A nanobody against a Solobacterium histidine triad domain protein

The starting design was a 124-residue nanobody with no well-defined position on its target, a histidine triad domain protein from Solobacterium. The structures and effects on binding described here are plausible estimates from a prediction model, and none was measured.

Target: MCIFCDIIDHKIPSKVVYEDDNVLAILDISQVTYGHTIVMPKKHVANILEADTETVKQCAEVTSNLSKKIVHVTKAAGCNILNNCGEVAGQTVHHLHFHIIPRYSVDDACQFIFNKSKPQDLEEVLKTIKEA

Starting design: DVQLVESGGGLVQPGGSLRLSCAASGRIFNTNNMGWFRQAPGKEREFIGAIILAYDYPYYAVSEKGRFTISRDNSKNTLYLQMNSLRPEDTAVYYCAASRGSWFDDSSRSYNYWGQGTLVTVSS

A model of the two together, with the target as the first chain:
């Protein structure tokens, strides 16, 4: 049972920003910032780690085009594009979606905090990633 | 500021039913979800279910599907939890909670406002 699938199937109303045969974009109910929008494929796939390439390309194109429009019309200073994969990264709805979060100042309602990990040897990290 | 007050808890026999109420007041127009959690002695707080306020759309924890029903009154300021076929394992403090955040969340950390709780005891 997926709430986004129910929205796509018109079982639940939503505020549609954009829709084509493959992609739906709606206002996020949380409105972390004014204009907060989510872009999702109509095909049910849990996250970007499981999605096929074509689904990701379709969503990325719509996300890019809508970000330009939203930033312009809301008079935002920029935006964050966010995709959470897995619970540890904050994913709560297991249907792939990209957030467009308009940003208005460094002190607005959206804050990202990055605490440093332990020092890393970049050559060793690179080697690990490339040997996969 | 959102204030949540639970009521309707008490002692009930196994197999019985009970309806809990949660009265919401204050700036409730800024909340997106209202839901119910419970906490048995020595256990972590457990998600029961919630309702997405904009759509009157309830959703539940998988383990409690079918026995518990979440609804609201016509004023939209009172949330209900109808509990049927109660078992001794349902004995817990029941909390109403509200969130300004996400579409769906079964984590207590995502809920911003909490009531004081109401005790439900299921015992012979």

Each mutant was made from the current lead, the best design up to that point, and compared with it. Numbering runs sequentially along each chain and follows no antibody scheme.

1. F104G removed an aromatic ring from CDR3, where the uncertain starting pose gave Phe104 no assignable contacts. The modelled interface improved, and this mutant became the current lead. The nanobody now settled on the target, with Gly104 just brushing target Ile3. Since glycine offered so little contact itself, the gain probably came from removing bulk that had obstructed the loop.

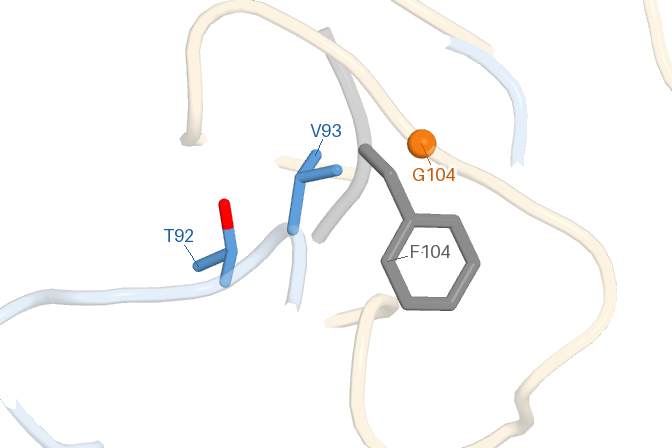
F104G near target Thr92 and Val93, with the old side chain in gray, the new residue in orange and target residues in blue. Each close-up shows one of several predicted models, with close polar atoms joined by dashes; the text goes by what most predictions agree on, which may be fewer bonds.

2. D106L replaced a CDR3 carboxylate that grazed target Met1 with a branched hydrocarbon. Predicted binding was reduced. The mutant had no reliable placement, which the loss of so faint a contact does not readily explain.

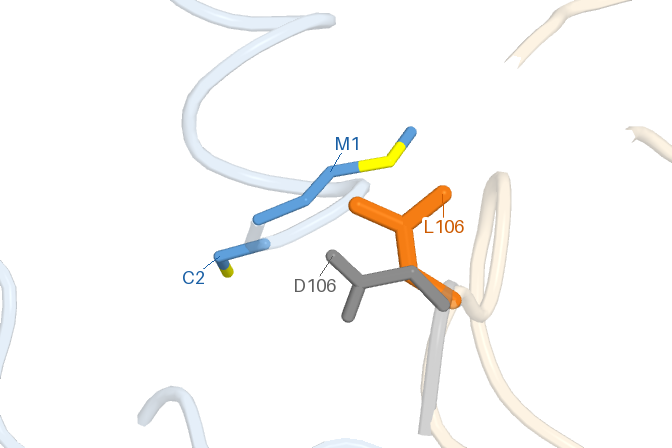
D106L, laid onto the earlier design's pose, beside target Met1 and Cys2.

3. Y59L exchanged the CDR2 tyrosine lying against target Met1 and Ile3 for a smaller aliphatic residue. The substitution was computed to be unfavorable. The pose became uncertain, perhaps because leucine could not cover those nonpolar side chains as the longer, flat ring had.

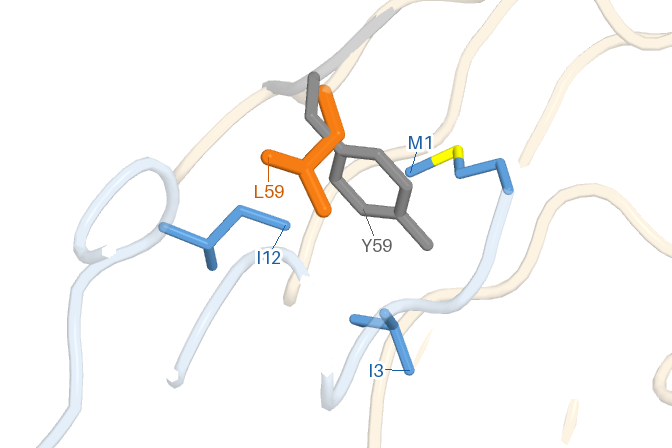
Y59L, overlaid on the earlier design's pose, with target Met1, Ile3 and Ile12.

4. N32L/Y59I altered two loops: Asn32 in CDR1 had rested on target Ile29 and Ser30, and Tyr59 on target Met1 and Ile3. By the model, this mutant was far less likely to bind. No clear pose emerged. Losing the ring at 59 may again have mattered, but its share could not be separated from that of N32L.

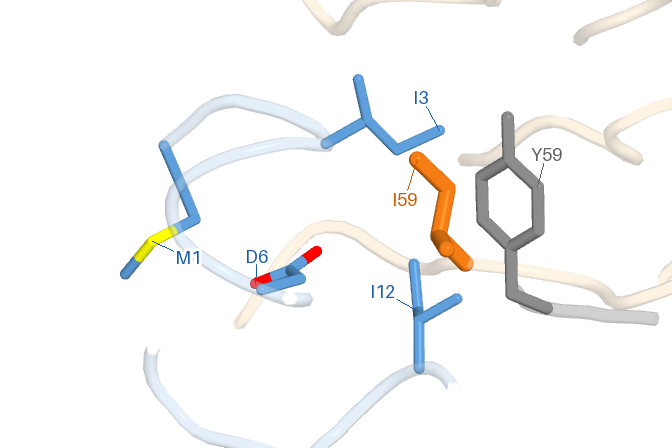
Y59I with target Met1, Ile3, Asp6 and Ile12.

5. N33D put a negative charge on a CDR1 residue that only just reached target Ile29. It was predicted to weaken binding. The nanobody lost its defined position. As the two side chains are nearly the same shape, the likely cost was holding a carboxylate beside a nonpolar surface.

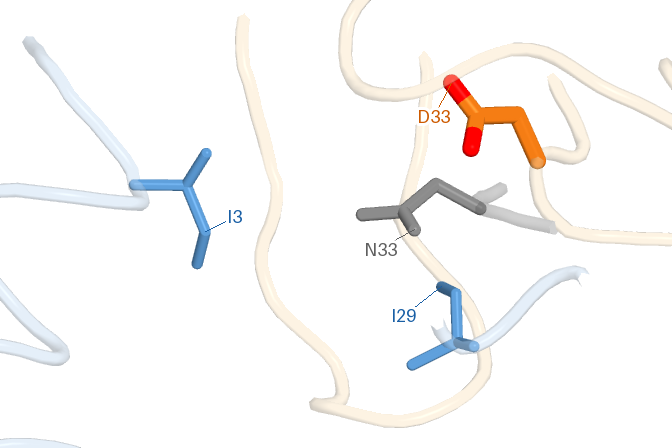
N33D near target Ile3 and Ile29.

6. In CDR2, Y55E substituted glutamate for a ring that lay across target loop residues Pro13, Ser14 and Ile29. The modelled interface deteriorated. No dependable pose remained, and a flexible, charged side chain was presumably a poor replacement for an aromatic face against proline and isoleucine.

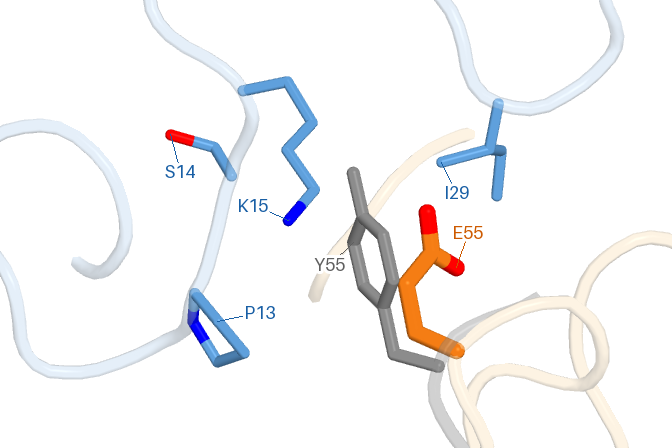
Y55E, laid onto the earlier design's pose, with target Pro13, Ser14, Lys15 and Ile29.

7. D106Y placed a tyrosine in CDR3 where Asp106 made only glancing contact with target Met1. Predicted binding was greatly improved, and the current lead now carried F104G/D106Y. Tyr106 packed against target Met1, Cys2, Ile3 and Asp6 and hydrogen-bonded to Asp6. Binder Asp105 gained a hydrogen bond to the backbone of target Ile3, while binder Tyr59 left Met1. Tyrosine seems to have suited the target's N-terminal segment and helix by supplying both a broad ring and a hydroxyl for the carboxylate.

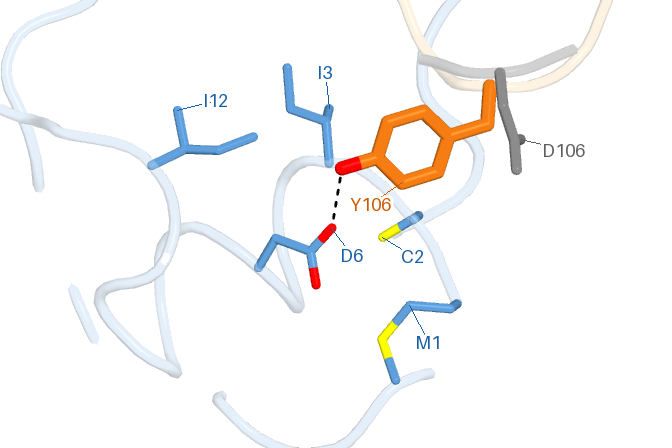
D106Y with target Met1, Cys2, Ile3, Asp6 and Ile12.

8. Y57V shortened a CDR2 residue that covered target Ile12 and Pro13 and hydrogen-bonded to the backbone of Lys11. The model judged this mutant less likely to bind. Val57 kept only the Pro13 contact, apparently lacking the reach to span this loop. The lost packing and lost hydrogen bond could not be weighed separately here.

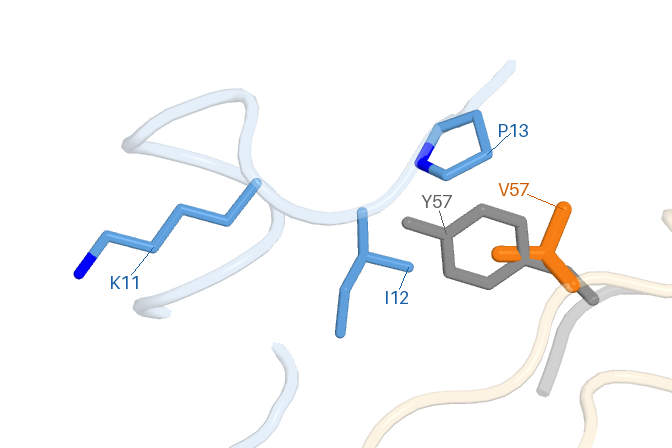
Y57V beside target Lys11, Ile12 and Pro13.

9. S110D introduced an acid at the CDR3 serine that hydrogen-bonded to the backbone of target Thr92. It was computed to be strongly unfavorable. The binder could no longer be placed with confidence, suggesting that this close approach to the backbone suited a small hydroxyl better than a larger, charged group.

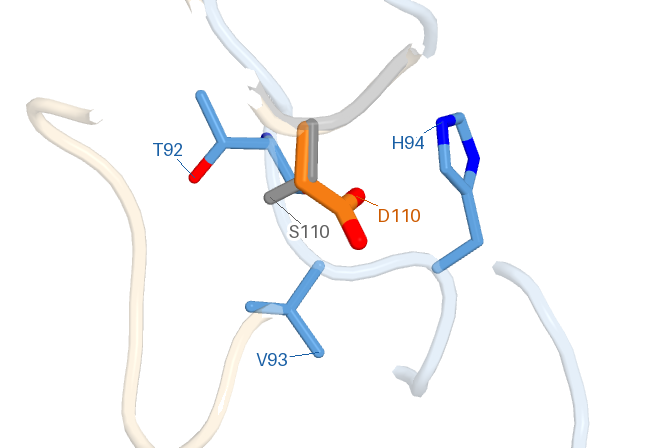
S110D, overlaid on the earlier design's pose, near target Thr92, Val93 and His94.

10. Y55A cut the ring resting on target Pro13, Ser14 and Ile29 back to a methyl group. Predicted binding was sharply reduced. The pose dissolved, as it had with glutamate. Because alanine adds no charge, the missing aromatic surface was the likely common cause.

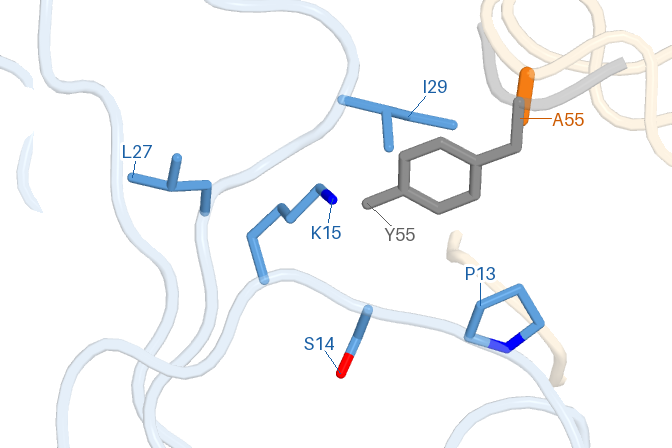
Y55A, laid onto the earlier design's pose, with target Pro13, Ser14, Lys15, Leu27 and Ile29.

11. S110F traded the serine bonded to the backbone of target Thr92 for a large hydrophobic residue. The modelled interface deteriorated markedly. Phe110 found no consistent partner on the target, so a hydrogen bond seems to have been given up with no packing in return.

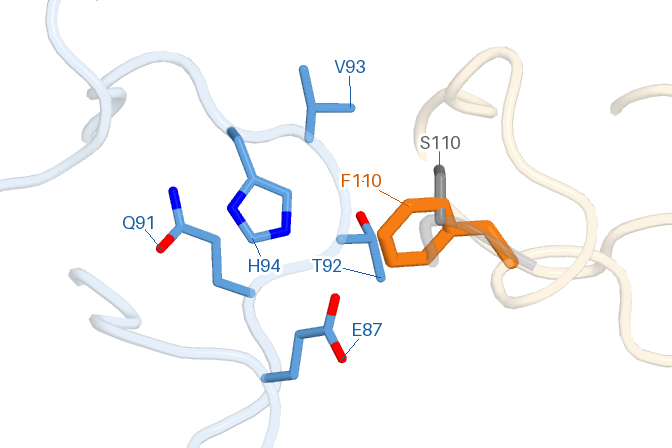
S110F with target Glu87, Gln91, Thr92, Val93 and His94.

12. W103V/R109K changed two CDR3 residues. Trp103 had nestled among target Phe4, Ile7, Ile26, Asp28, Ile29 and Ile38, hydrogen-bonding to Asp28 and, through its own backbone, to Thr92. Arg109 had leaned on target Glu87. The pair was predicted to weaken binding severely. No clear pose survived. Valine probably could not fill the tryptophan's hydrophobic pocket, although neither substitution was tested alone.

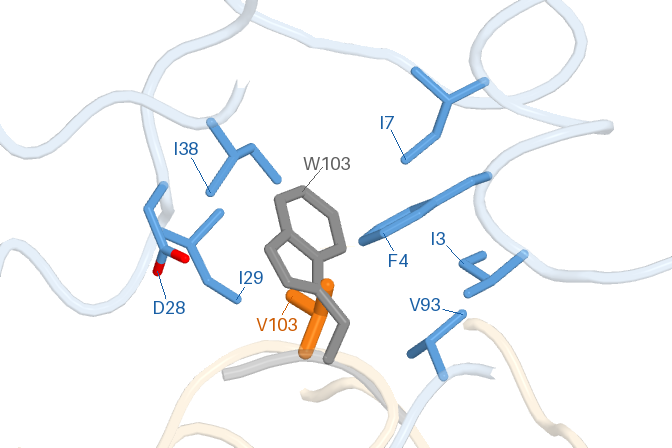
W103V among target Ile3, Phe4, Ile7, Asp28, Ile29, Ile38 and Val93.

13. Y59M/N112L replaced Tyr59, by then against target Ile3 and Ile12, and CDR3 Asn112, which skimmed target Thr92. This mutant was much less likely to bind, by the model. The nanobody shifted, leaving Met59 faintly touching target Val93 and Leu112 without a stable contact. Binder Ile52 and Tyr55 found new contacts, but binder Asn32 lost target Ser30, Tyr55 lost Ser14, and Tyr57 lost its bond to Lys11. The ring at 59 may have helped set the orientation, though N112L could also have contributed.

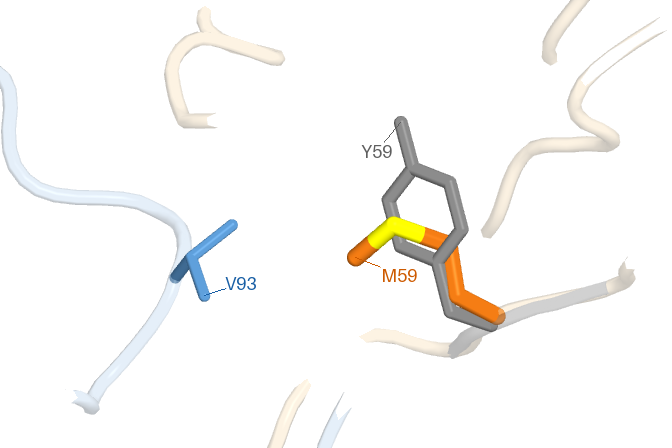
Y59M near target Val93, with the old binder laid onto the new pose.

14. N33I made CDR1 position 33 hydrophobic; in the current lead, Asn33 had no persistent target contact. Predicted binding was essentially unchanged, and the substitution was not kept. Binder Ile33 and Ile52 both gained packing against target Ile29, so added contact alone was evidently not enough.

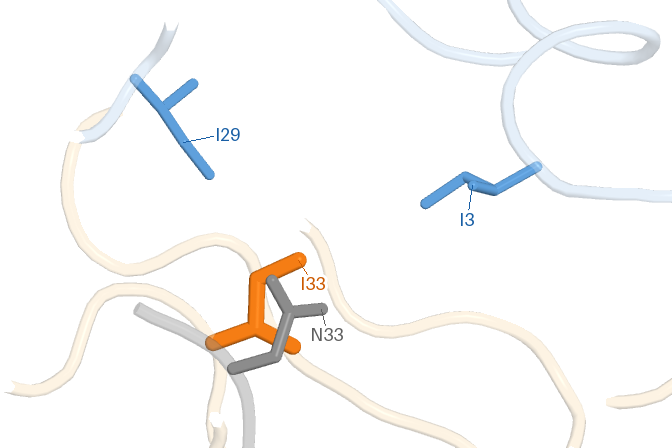
N33I beside target Ile3 and Ile29.

15. G104A/S107T added a methyl group at each of two CDR3 positions: Gly104, which brushed target Ile3, and Ser107, which had no regular partner. The combination was computed to be highly unfavorable. The pose was no longer defined. Such sparse contacts do not explain this; an altered loop conformation is possible, but neither substitution could be singled out.

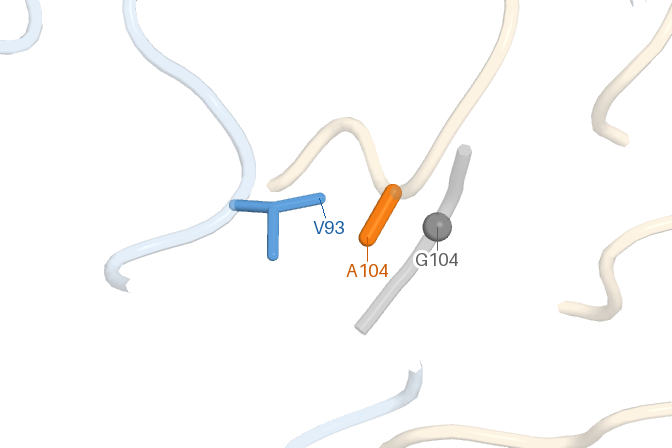
G104A near target Val93.

16. D105S/S110Y altered two polar contacts in CDR3. Asp105 had touched target Cys2 and Val93 and bonded to the backbone of Ile3, while Ser110 had bonded to that of target Thr92. Predicted binding was greatly reduced. In a shifted pose, Ser105 met target Thr92, and Tyr110 lay on target Gly90 and bonded to the backbones of Glu87 and Gly90. Binder Tyr106 left target Cys2 and Ile3, and binder Tyr59 left Ile12. The new bonds apparently could not make up for the loosened hold on the target's N-terminal region.

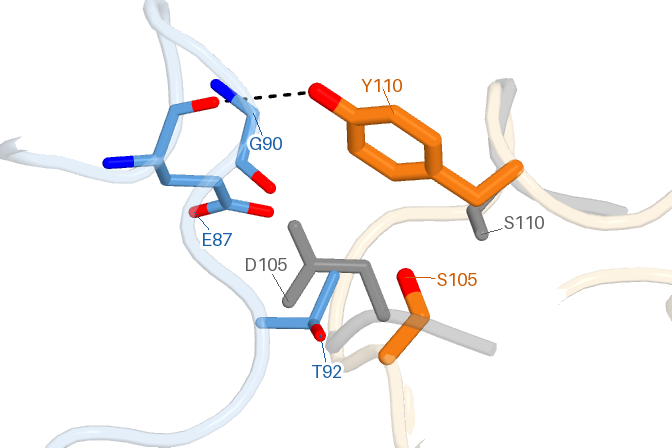
D105S/S110Y with target Glu87, Gly90 and Thr92, the old binder laid onto the new pose.

17. Y57F/G104A removed the hydroxyl from Tyr57, which covered target Ile12 and Pro13 and bonded to the Lys11 backbone, and added a methyl to Gly104, which grazed target Ile3. The pair was predicted to strengthen binding, and both substitutions entered the current lead. Phe57 kept the packing without the hydrogen bond, Ala104 still only grazed Ile3, and binder Trp103 lost target Ile38. These contacts do not account for the gain, and neither substitution can take sole credit. Still, the ring at 57 appeared to matter more than its hydroxyl, and alanine at 104 was acceptable in this setting.

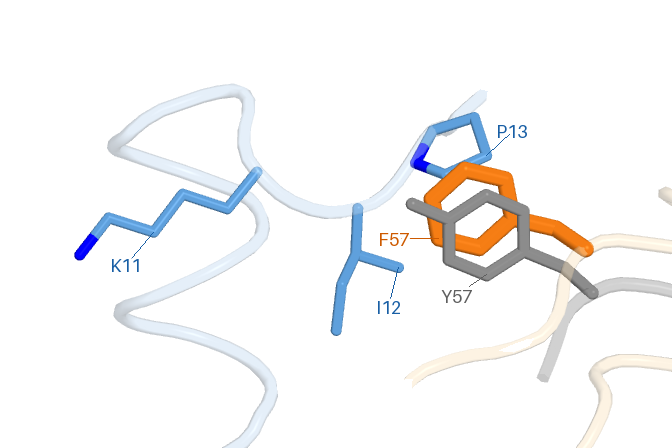
Y57F beside target Lys11, Ile12 and Pro13.

18. Y106L substituted leucine for the tyrosine that lay against target Cys2 and Ile3 and hydrogen-bonded to Asp6. The modelled interface deteriorated. Leu106 reached only target Met1, and binder Asp105 lost its bond to Ile3, although the backbone of binder Trp103 gained one to target Thr92. Together with D106L, this suggested that hydrophobicity could not replace the shape and hydroxyl of tyrosine.

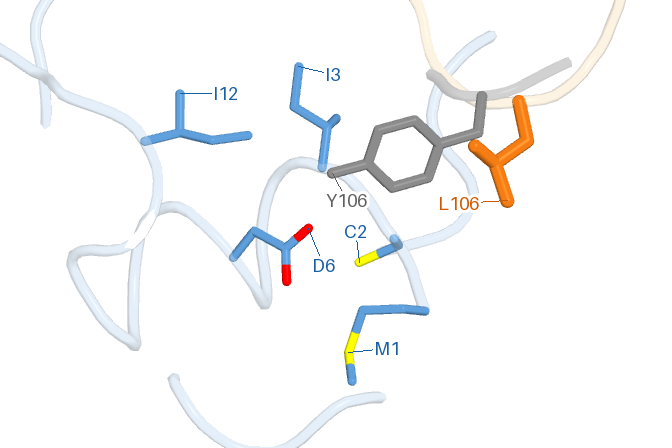
Y106L with target Met1, Cys2, Ile3, Asp6 and Ile12.

The best design overall was mutant 17, which differed from the start by Y57F/F104A/D106Y. By the model, it was far more likely to bind than the starting design, although its interface was predicted with only moderate confidence.

Final design: DVQLVESGGGLVQPGGSLRLSCAASGRIFNTNNMGWFRQAPGKEREFIGAIILAYDFPYYAVSEKGRFTISRDNSKNTLYLQMNSLRPEDTAVYYCAASRGSWADYSSRSYNYWGQGTLVTVSS

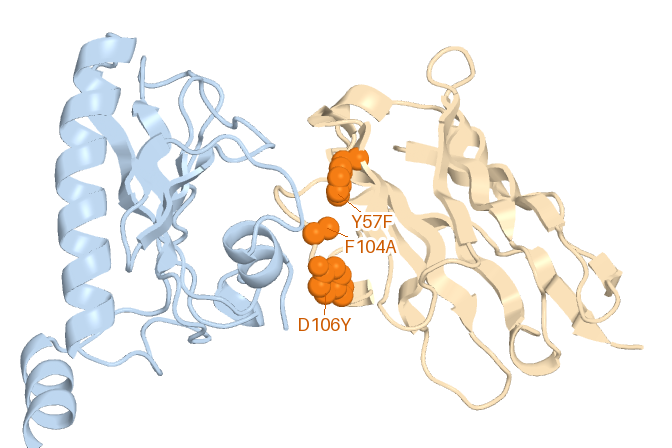
The whole final complex, with the target pale blue, the binder pale orange and the side chains that differ from the start as orange spheres.

The predictions favor a binder that lays aromatic rings on this target's nonpolar surface. In CDR3, that means Trp103 among target Phe4, Ile7, Ile26 and Ile29, a small residue at 104, and Tyr106 covering target Cys2 and Ile3 while bonding to Asp6. In CDR2, it means Tyr55 across target Pro13 to Lys15 and Ile29, a ring at 57 on target Ile12 and Pro13, where the hydroxyl appears dispensable, and Tyr59 on target Ile3 and Ile12.

Polar binder residues complete the modelled interface. Asp105 bonds to the backbone of target Ile3, Ser102 bonds to target Asp28, Arg109 forms a salt bridge with target Glu87, and Asn32 rests on target Ile29, though none of these was tested individually. The predictions also favor keeping serine at binder position 110 over an acid or a ring. They argue against phenylalanine at 104, negative charge at 33, and nonaromatic side chains at 55, 57, 59 or 106, even hydrophobic ones.